# Minibinder substitutions against a Kineosporia WXG100 protein

A tryptophan, with a glutamine and a phenylalanine one helical turn away, is the landmark of a long, largely hydrophobic surface on the target, a WXG100 family type VII secretion target from Kineosporia. The binder is a 73-residue minibinder with two helices joined by a loop.

Target sequence: MSDMKVVYDDVQTVATKLRQTATDTVPKLSLIQNAVNGLLADGGGLWLMQSSPVLNDKYQAFNTSVTQAVNSIPSWANQFENIVAQLRDMDAQIVDAAKASG

Starting binder sequence: SKAKKANKEAKDILTNAISLMKKANKPRGGSESSSVSDEDDWSKITGIQGANKMEKVLKEGTELTKEILDMAN

In silico complex, binder last:
């Protein structure tokens, strides 16, 4: 188990996991949004709690933030794919430097 | 409920991803790039700044979501 092999496996695993995370998490966040909308709109338990405008305002603010975070997940996965490409380039440079040094 | 289970699963998945992002994006020799702004422009936020902001949003969002779903019980 060399340090370079562990770094490669970890980054490749992270990139795959982030893509899977984005794929898995987006529908889960949509499910949560649908459940809260149902509670507020269609005779759900919270529809009668219109007297709690603080809760509604807080949810709307976080719903916006959560939606934006979910939409940024593909950019995060792309960033990790770029890290893998950079590590491949660094590995080639490290091998060349090690040969030159020694 | 389905939504409560989904909230827990999303929290677990995102917490693990945030931890990995912080490890992978740890800066070398230059960690002062953490100028945060009040702007919520997620398209500009990447790297360690993005991971820290996502962690904050995740913590606050999952707590609020849990409270809302608990009220449904």
């Amino acid at each position: 188990m060399s340090d370079m092999k562990v770094v490669y496996d970890d980054v490749q695993t992270v990139a795959t996991k982030l893509r899977q995370t984005a794929t898995d998490t987006v529908p889960k966040l949509s499910l949560i949004q649908n459940a809260v909308n149902g509670l507020l709109a269609d005779g759900g338990g919270l529809w009668l709690m219109q007297s709690s405008p603080v809760l509604n305002d807080k949810y709307q603010a976080f719903n916006t933030s959560v939606t934006q975070a979910v939409n940024s997940i593909p950019s995060w996965a792309n960033q990790f794919e770029n890290i893998v490409a950079q590590l491949r380039d660094m590995d080639a440079q490290i091998v060349d430097a090690a040969k030159a040094s020694g | 409920s389905k939504a409560k289970k989904a909230n827990k699963e999303a929290k677990d998945i995102l917490t693990n991803a945030i931890s990995l992002m912080k490890k992978a994006n740890k800066p070398r020799g230059g960690s002062e790039s953490s100028s945060v702004s009040d702007e919520d422009d997620w398209s500009k936020i990447t790297g360690i700044q993005g991971a820290n902001k996502m962690e904050k949003v995740l913590k606050e969002g999952t707590e609020l979501t849990k409270e809302i779903l608990d009220m449904a019980n």

All structures here are computed, and every effect on binding is predicted from them rather than measured. Each variant is made from the template, meaning the best design so far, and compared with it.

## M54S/I68V

With M54S/I68V, the variant comes out behind the starting design in the prediction. Both substitutions shrink hydrophobic side chains on binder helix 2, and the serine also adds polarity. Neither design can be placed reliably on the target, so contacts cannot explain the difference. The starting design remains the template.

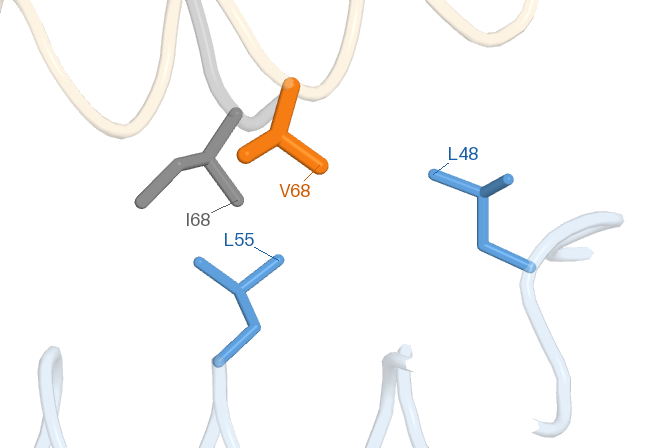
I68V is shown with the old binder laid onto the new pose, with the old side chain gray, the new one orange, and target Leu48 and Leu55 blue. Each close-up shows one of several predicted models, with close polar atoms joined by dashes; the text goes by what most predictions agree on, which may be fewer bonds.

## G47P

G47P raises predicted affinity and is carried forward. The glycine version has no dependable placement, whereas Pro47, on binder helix 2, rests against target Trp76, Gln79 and Phe80. Proline offers a nonpolar ring that fits well against aromatic side chains, and it restricts a backbone that glycine leaves flexible. Either property could account for the gain.

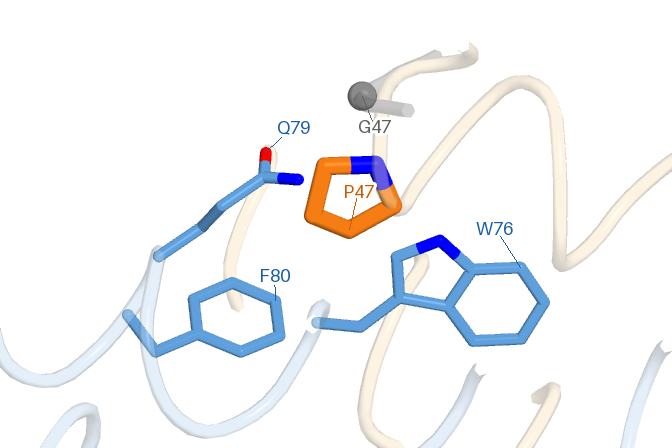
G47P is shown with target Trp76, Gln79 and Phe80.

## I45V

I45V gives a poorer predicted binder than the template and is dropped. This binder loop residue touches target Trp76 as either isoleucine or valine. Valine is one carbon smaller and may cover the indole ring less fully, though the unchanged contact partner does not establish that.

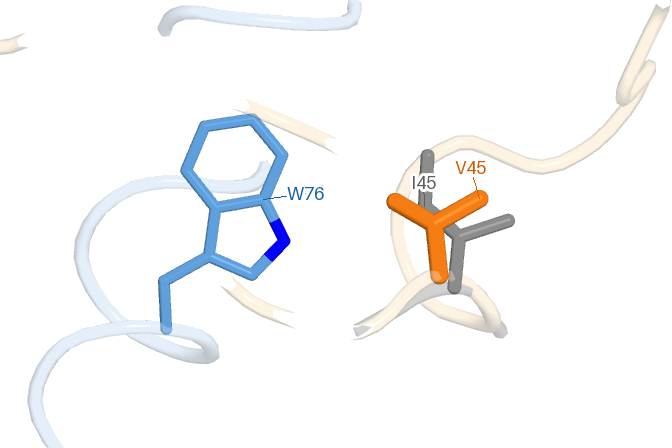
I45V is shown beside target Trp76.

## M54W

Predicted affinity falls sharply with M54W. In the template, Met54 on binder helix 2 lies against target Ala69, but the variant has no reliable binding mode. A flexible methionine can adapt to the narrow space between helices, where a rigid indole is probably too bulky. Met54 stays.

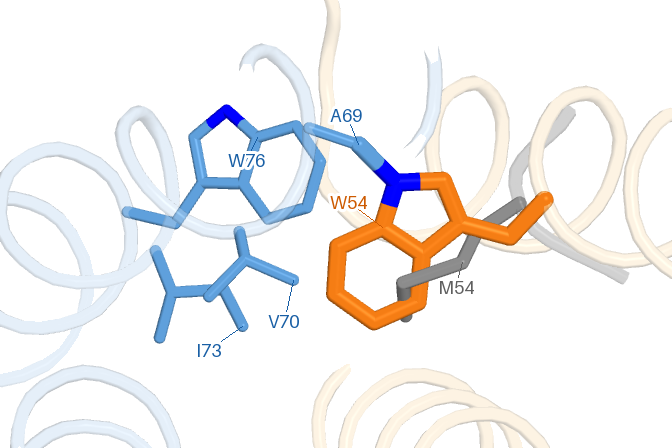
M54W is shown with target Ala69, Val70, Ile73 and Trp76.

## A17Q

A17Q scores far below the template in the prediction. Ala17 on binder helix 1 sits against target Thr21, and with glutamine the binder's placement becomes uncertain. Alanine lets helices approach closely, so a longer, polar side chain plausibly pushes them apart or buries an amide without a partner. Ala17 is retained.

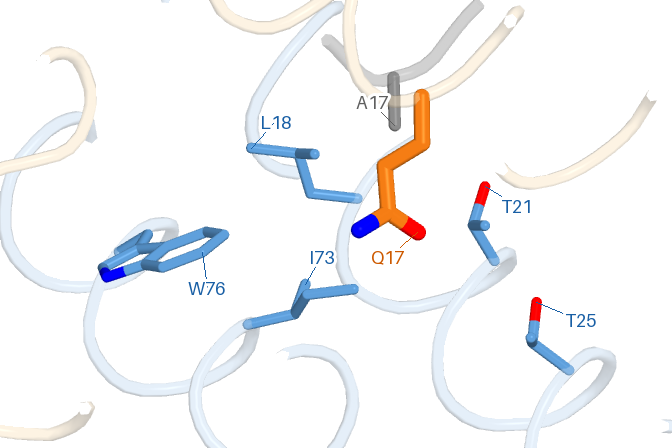
A17Q is shown with target Leu18, Thr21, Thr25, Ile73 and Trp76.

## A6Y/P47A

The A6Y/P47A variant is a much poorer predicted binder, and neither substitution is kept. In the template, Ala6 on binder helix 1 nestles among target Lys28, Leu31 and Ile32, while binder Pro47 meets the patch around target Trp76. The variant gives no trustworthy complex. Tyrosine may crowd the first site and alanine may underfill the second, but their effects cannot be separated.

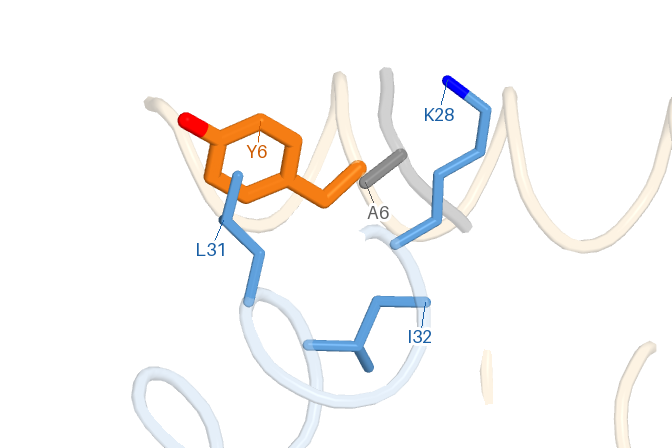
A6Y is shown with target Lys28, Leu31 and Ile32, the variant laid onto the earlier design's pose.

## E9K

E9K comes out far behind in the prediction. Glu9 on binder helix 1 lies along target Lys28 and forms a salt bridge with it, whereas the variant cannot be positioned with confidence. Reversing the charge would put two positive groups together, likely turning attraction into repulsion. The template keeps Glu9.

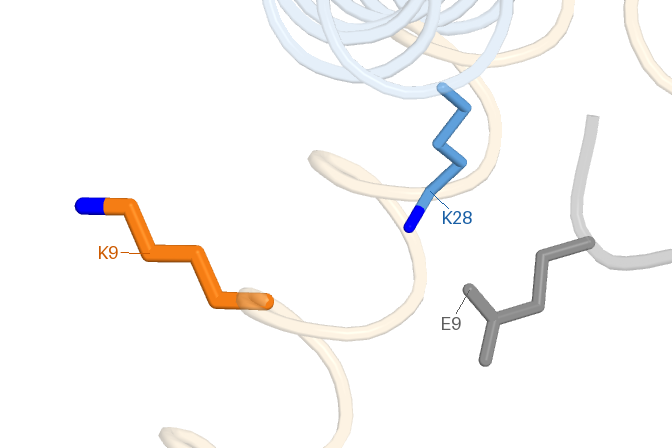
E9K is shown with target Lys28, the variant laid onto the earlier design's pose.

## P47D/V57P

With P47D/V57P, predicted affinity falls steeply, and the pair is discarded. On binder helix 2, Pro47 contacts target Trp76, Gln79 and Phe80, and Val57 contacts target Phe62 and Ser65. The variant has no clear placement. Aspartate would bring a charge to an aromatic patch, and a mid-helix proline would break backbone hydrogen bonding, so either or both could be responsible.

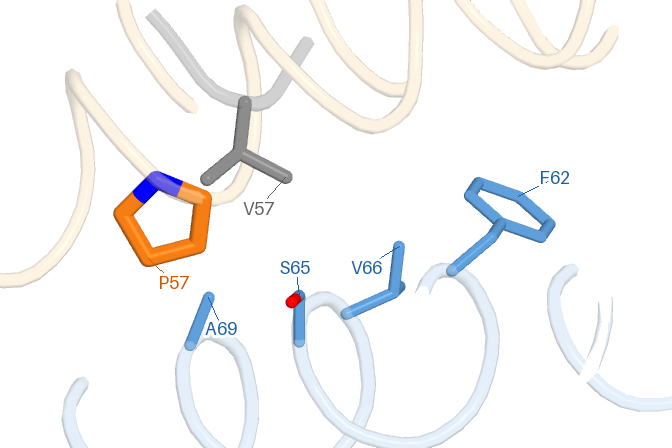
V57P is shown with target Phe62, Ser65, Val66 and Ala69.

## T62N

T62N makes a far poorer predicted binder and is not kept. Thr62 on binder helix 2 only grazes the target's Phe62, yet with asparagine the modelled complex becomes unreliable. So marginal a contact does not explain so large a loss.

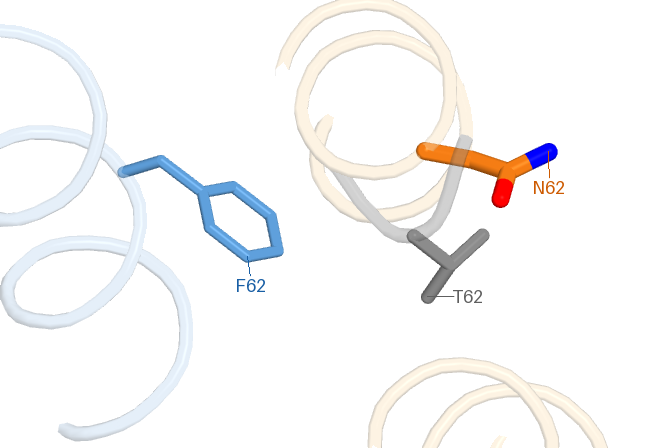
T62N on the binder is shown beside target Phe62.

## N7A/E9A

The prediction puts N7A/E9A far behind the template, which stays unchanged. On binder helix 1, Asn7 touches target Ile32 and Glu9 pairs with target Lys28. With both trimmed to alanine, no convincing arrangement emerges. Loss of the salt bridge would be consistent with E9K, but the shorter side chain at position 7 may also contribute.

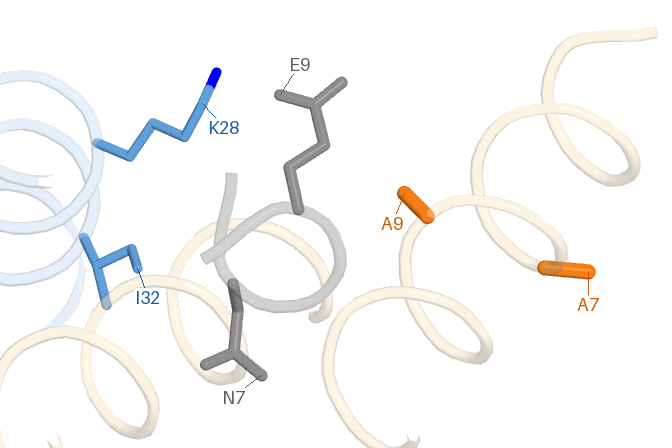
N7A/E9A is shown with target Lys28 and Ile32, the variant laid onto the earlier design's pose.

## I68F

I68F lowers predicted affinity by a wide margin. Ile68, near the end of binder helix 2, fits against target Val36 and Leu55, while the phenylalanine variant has no dependable placement. Both side chains are hydrophobic, which suggests that the trouble is the size and flat shape of the ring. Ile68 remains.

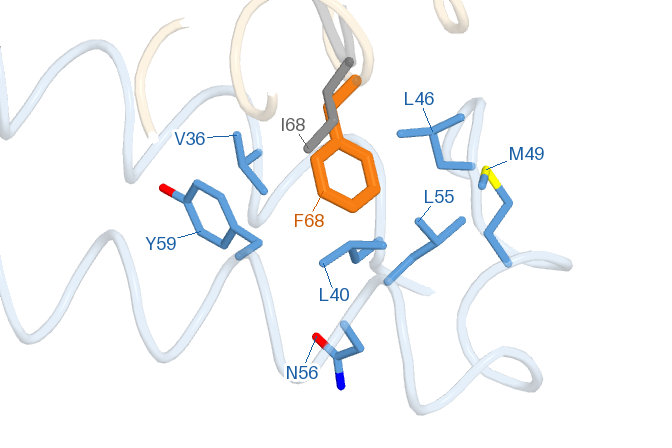
I68F is shown with target Val36, Leu40, Leu46, Met49, Leu55, Asn56 and Tyr59.

## E9Y

In predicted affinity, E9Y scores far below the template and is set aside. Tyrosine cannot reproduce the salt bridge from binder Glu9 to target Lys28, and the variant's binding mode is unresolved. Every variant so far that removes this glutamate fares badly, suggesting that its negative charge matters and that merely avoiding a positive one is not enough.

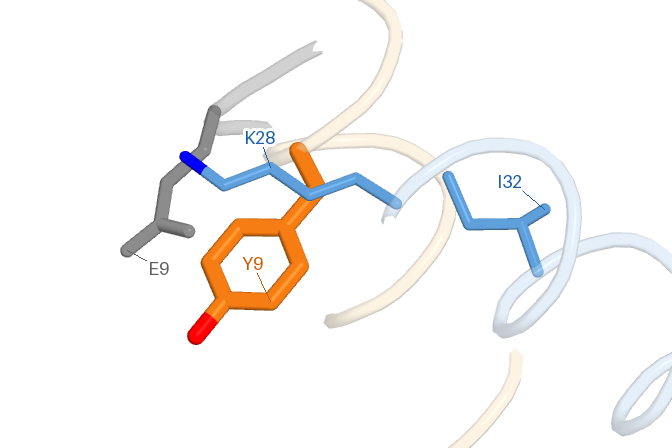
E9Y is shown with target Lys28 and Ile32.

## A6K

A6K is a much poorer predicted binder than the template. Binder Ala6 fits against target Lys28, Leu31 and Ile32, but with lysine the complex is no longer well defined. The added positive charge may repel target Lys28. Crowding is another plausible cause, and one that also fits A6Y/P47A. Ala6 stays.

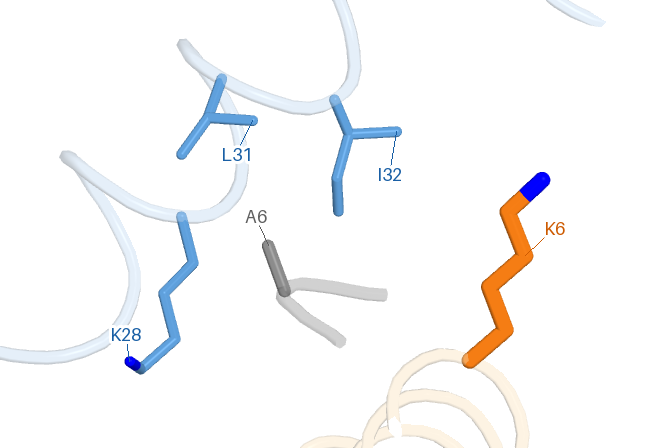
A6K is shown with target Lys28, Leu31 and Ile32, the variant laid onto the earlier design's pose.

## P27A/I45L

P27A/I45L comes out ahead in the prediction and becomes the template, alongside G47P. On binder helix 1, Pro27 has no consistent target contact, and Ala27 just brushes target Val7. In the binder loop, Ile45 leans on target Trp76, whereas Leu45 makes backbone hydrogen bonds with target Trp76 and Gln79. Binder Arg28 also gains a contact with target Ile83.

Removing the proline may regularize helix 1, and leucine, which branches farther from the backbone than isoleucine or valine, may let the loop settle differently. Neither substitution is tested alone, so the credit belongs to the pair.

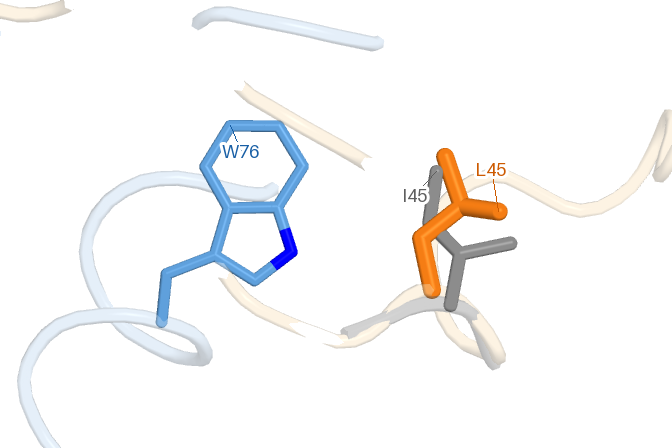
I45L is shown beside target Trp76.

## I13D

I13D leaves predicted affinity about level and is not carried forward. Ile13 on binder helix 1 lies against target Thr21 and Lys28, while Asp13 instead forms a salt bridge with that lysine. The new charge pair may roughly offset the lost packing.

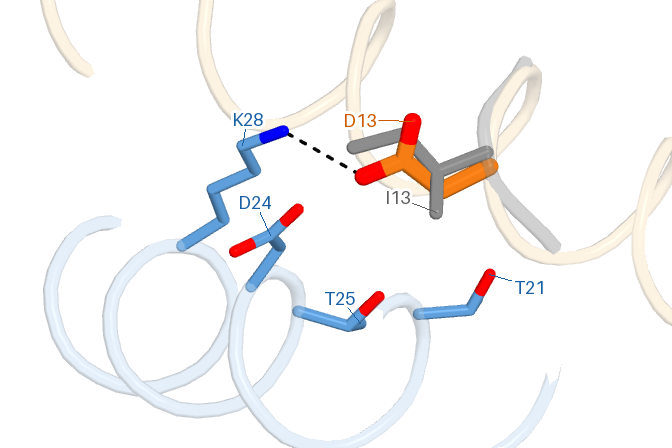
I13D is shown with target Thr21, Asp24, Thr25 and Lys28.

## W42F

W42F scores about even with the template in the prediction, so Trp42 stays. This binder loop tryptophan contacts target Gln68, Ala69 and Trp76 and forms a hydrogen bond with Gln68. Phe42 loses that bond but keeps the packing and adds target Ser65, while binder Ser43 gains a backbone hydrogen bond with target Ser72. The gains and the loss appear to balance.

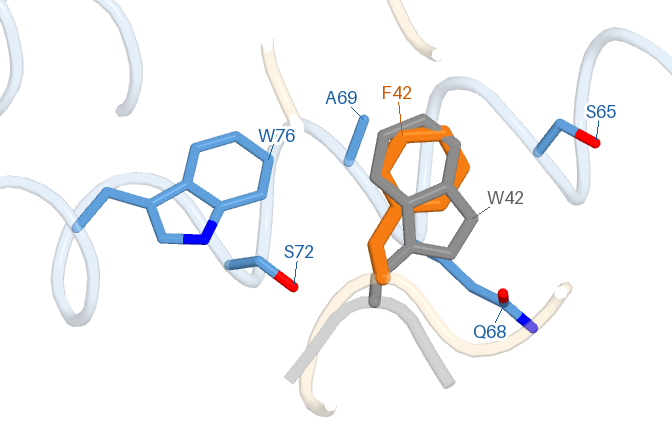
W42F is shown with target Ser65, Gln68, Ala69, Ser72 and Trp76.

## R28L

Predicted affinity rises with R28L, and the substitution is kept. Arg28 on binder helix 1 touches target Ile83, whereas Leu28 reaches target Val11 and Phe80 as well. Binder Ala24 also gains a contact with target Val11. This nonpolar cluster probably suits a compact hydrophobic side chain better than one ending in a charged group.

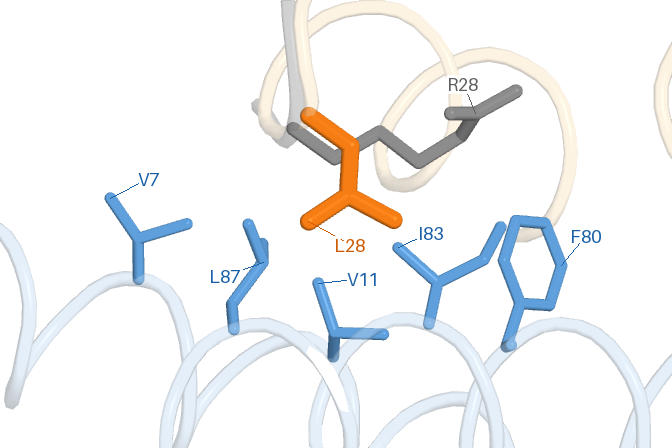
R28L is shown with target Val7, Val11, Phe80, Ile83 and Leu87.

## P27A/R28L/I45L/G47P

The best design overall carries P27A/R28L/I45L/G47P. It is a far better predicted binder than the starting design, and its interface is modelled with confidence.

Final binder sequence: SKAKKANKEAKDILTNAISLMKKANKALGGSESSSVSDEDDWSKLTPIQGANKMEKVLKEGTELTKEILDMAN

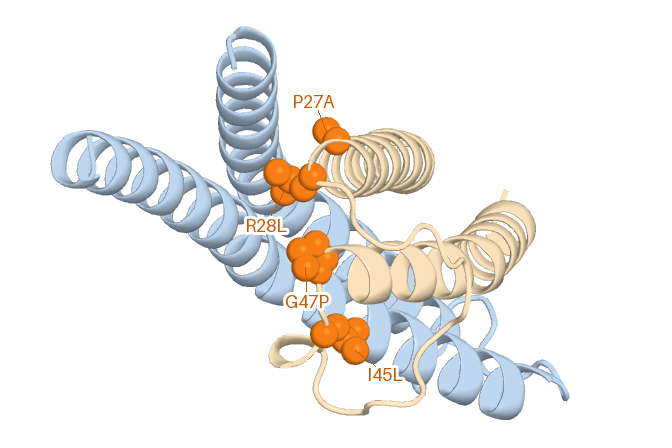
The whole final complex is shown with the target pale blue, the binder pale orange, and the side chains of P27A/R28L/I45L/G47P as orange spheres.

## What this target wants from a binder

The predictions favor nonpolar cover around target Trp76 and Phe80. Binder Pro47 and Met21 contact both rings, Leu28 extends the packing to target Val11 and Ile83, and the loop adds backbone hydrogen bonds at Leu45. At binder position 42, tryptophan and phenylalanine serve about equally.

Along binder helix 1, they favor small side chains at positions 6 and 17 and a glutamate at position 9 facing target Lys28, while position 13 accepts isoleucine or aspartate. Along helix 2, the favored design uses the medium-sized hydrophobic residues Met54, Val57 and Ile68. Binder Leu14, Leu20, Leu64 and Met71 also line the interface, though no variant tests them.

The predictions argue against aromatic bulk at binder positions 54 and 68, long side chains at 6 and 17, loss of the negative charge at 9, valine at 45 and, for unclear reasons, asparagine at 62. Replacing Pro47 with alanine or aspartate and putting proline in the middle of helix 2 also look unfavorable, though that evidence comes only from paired substitutions.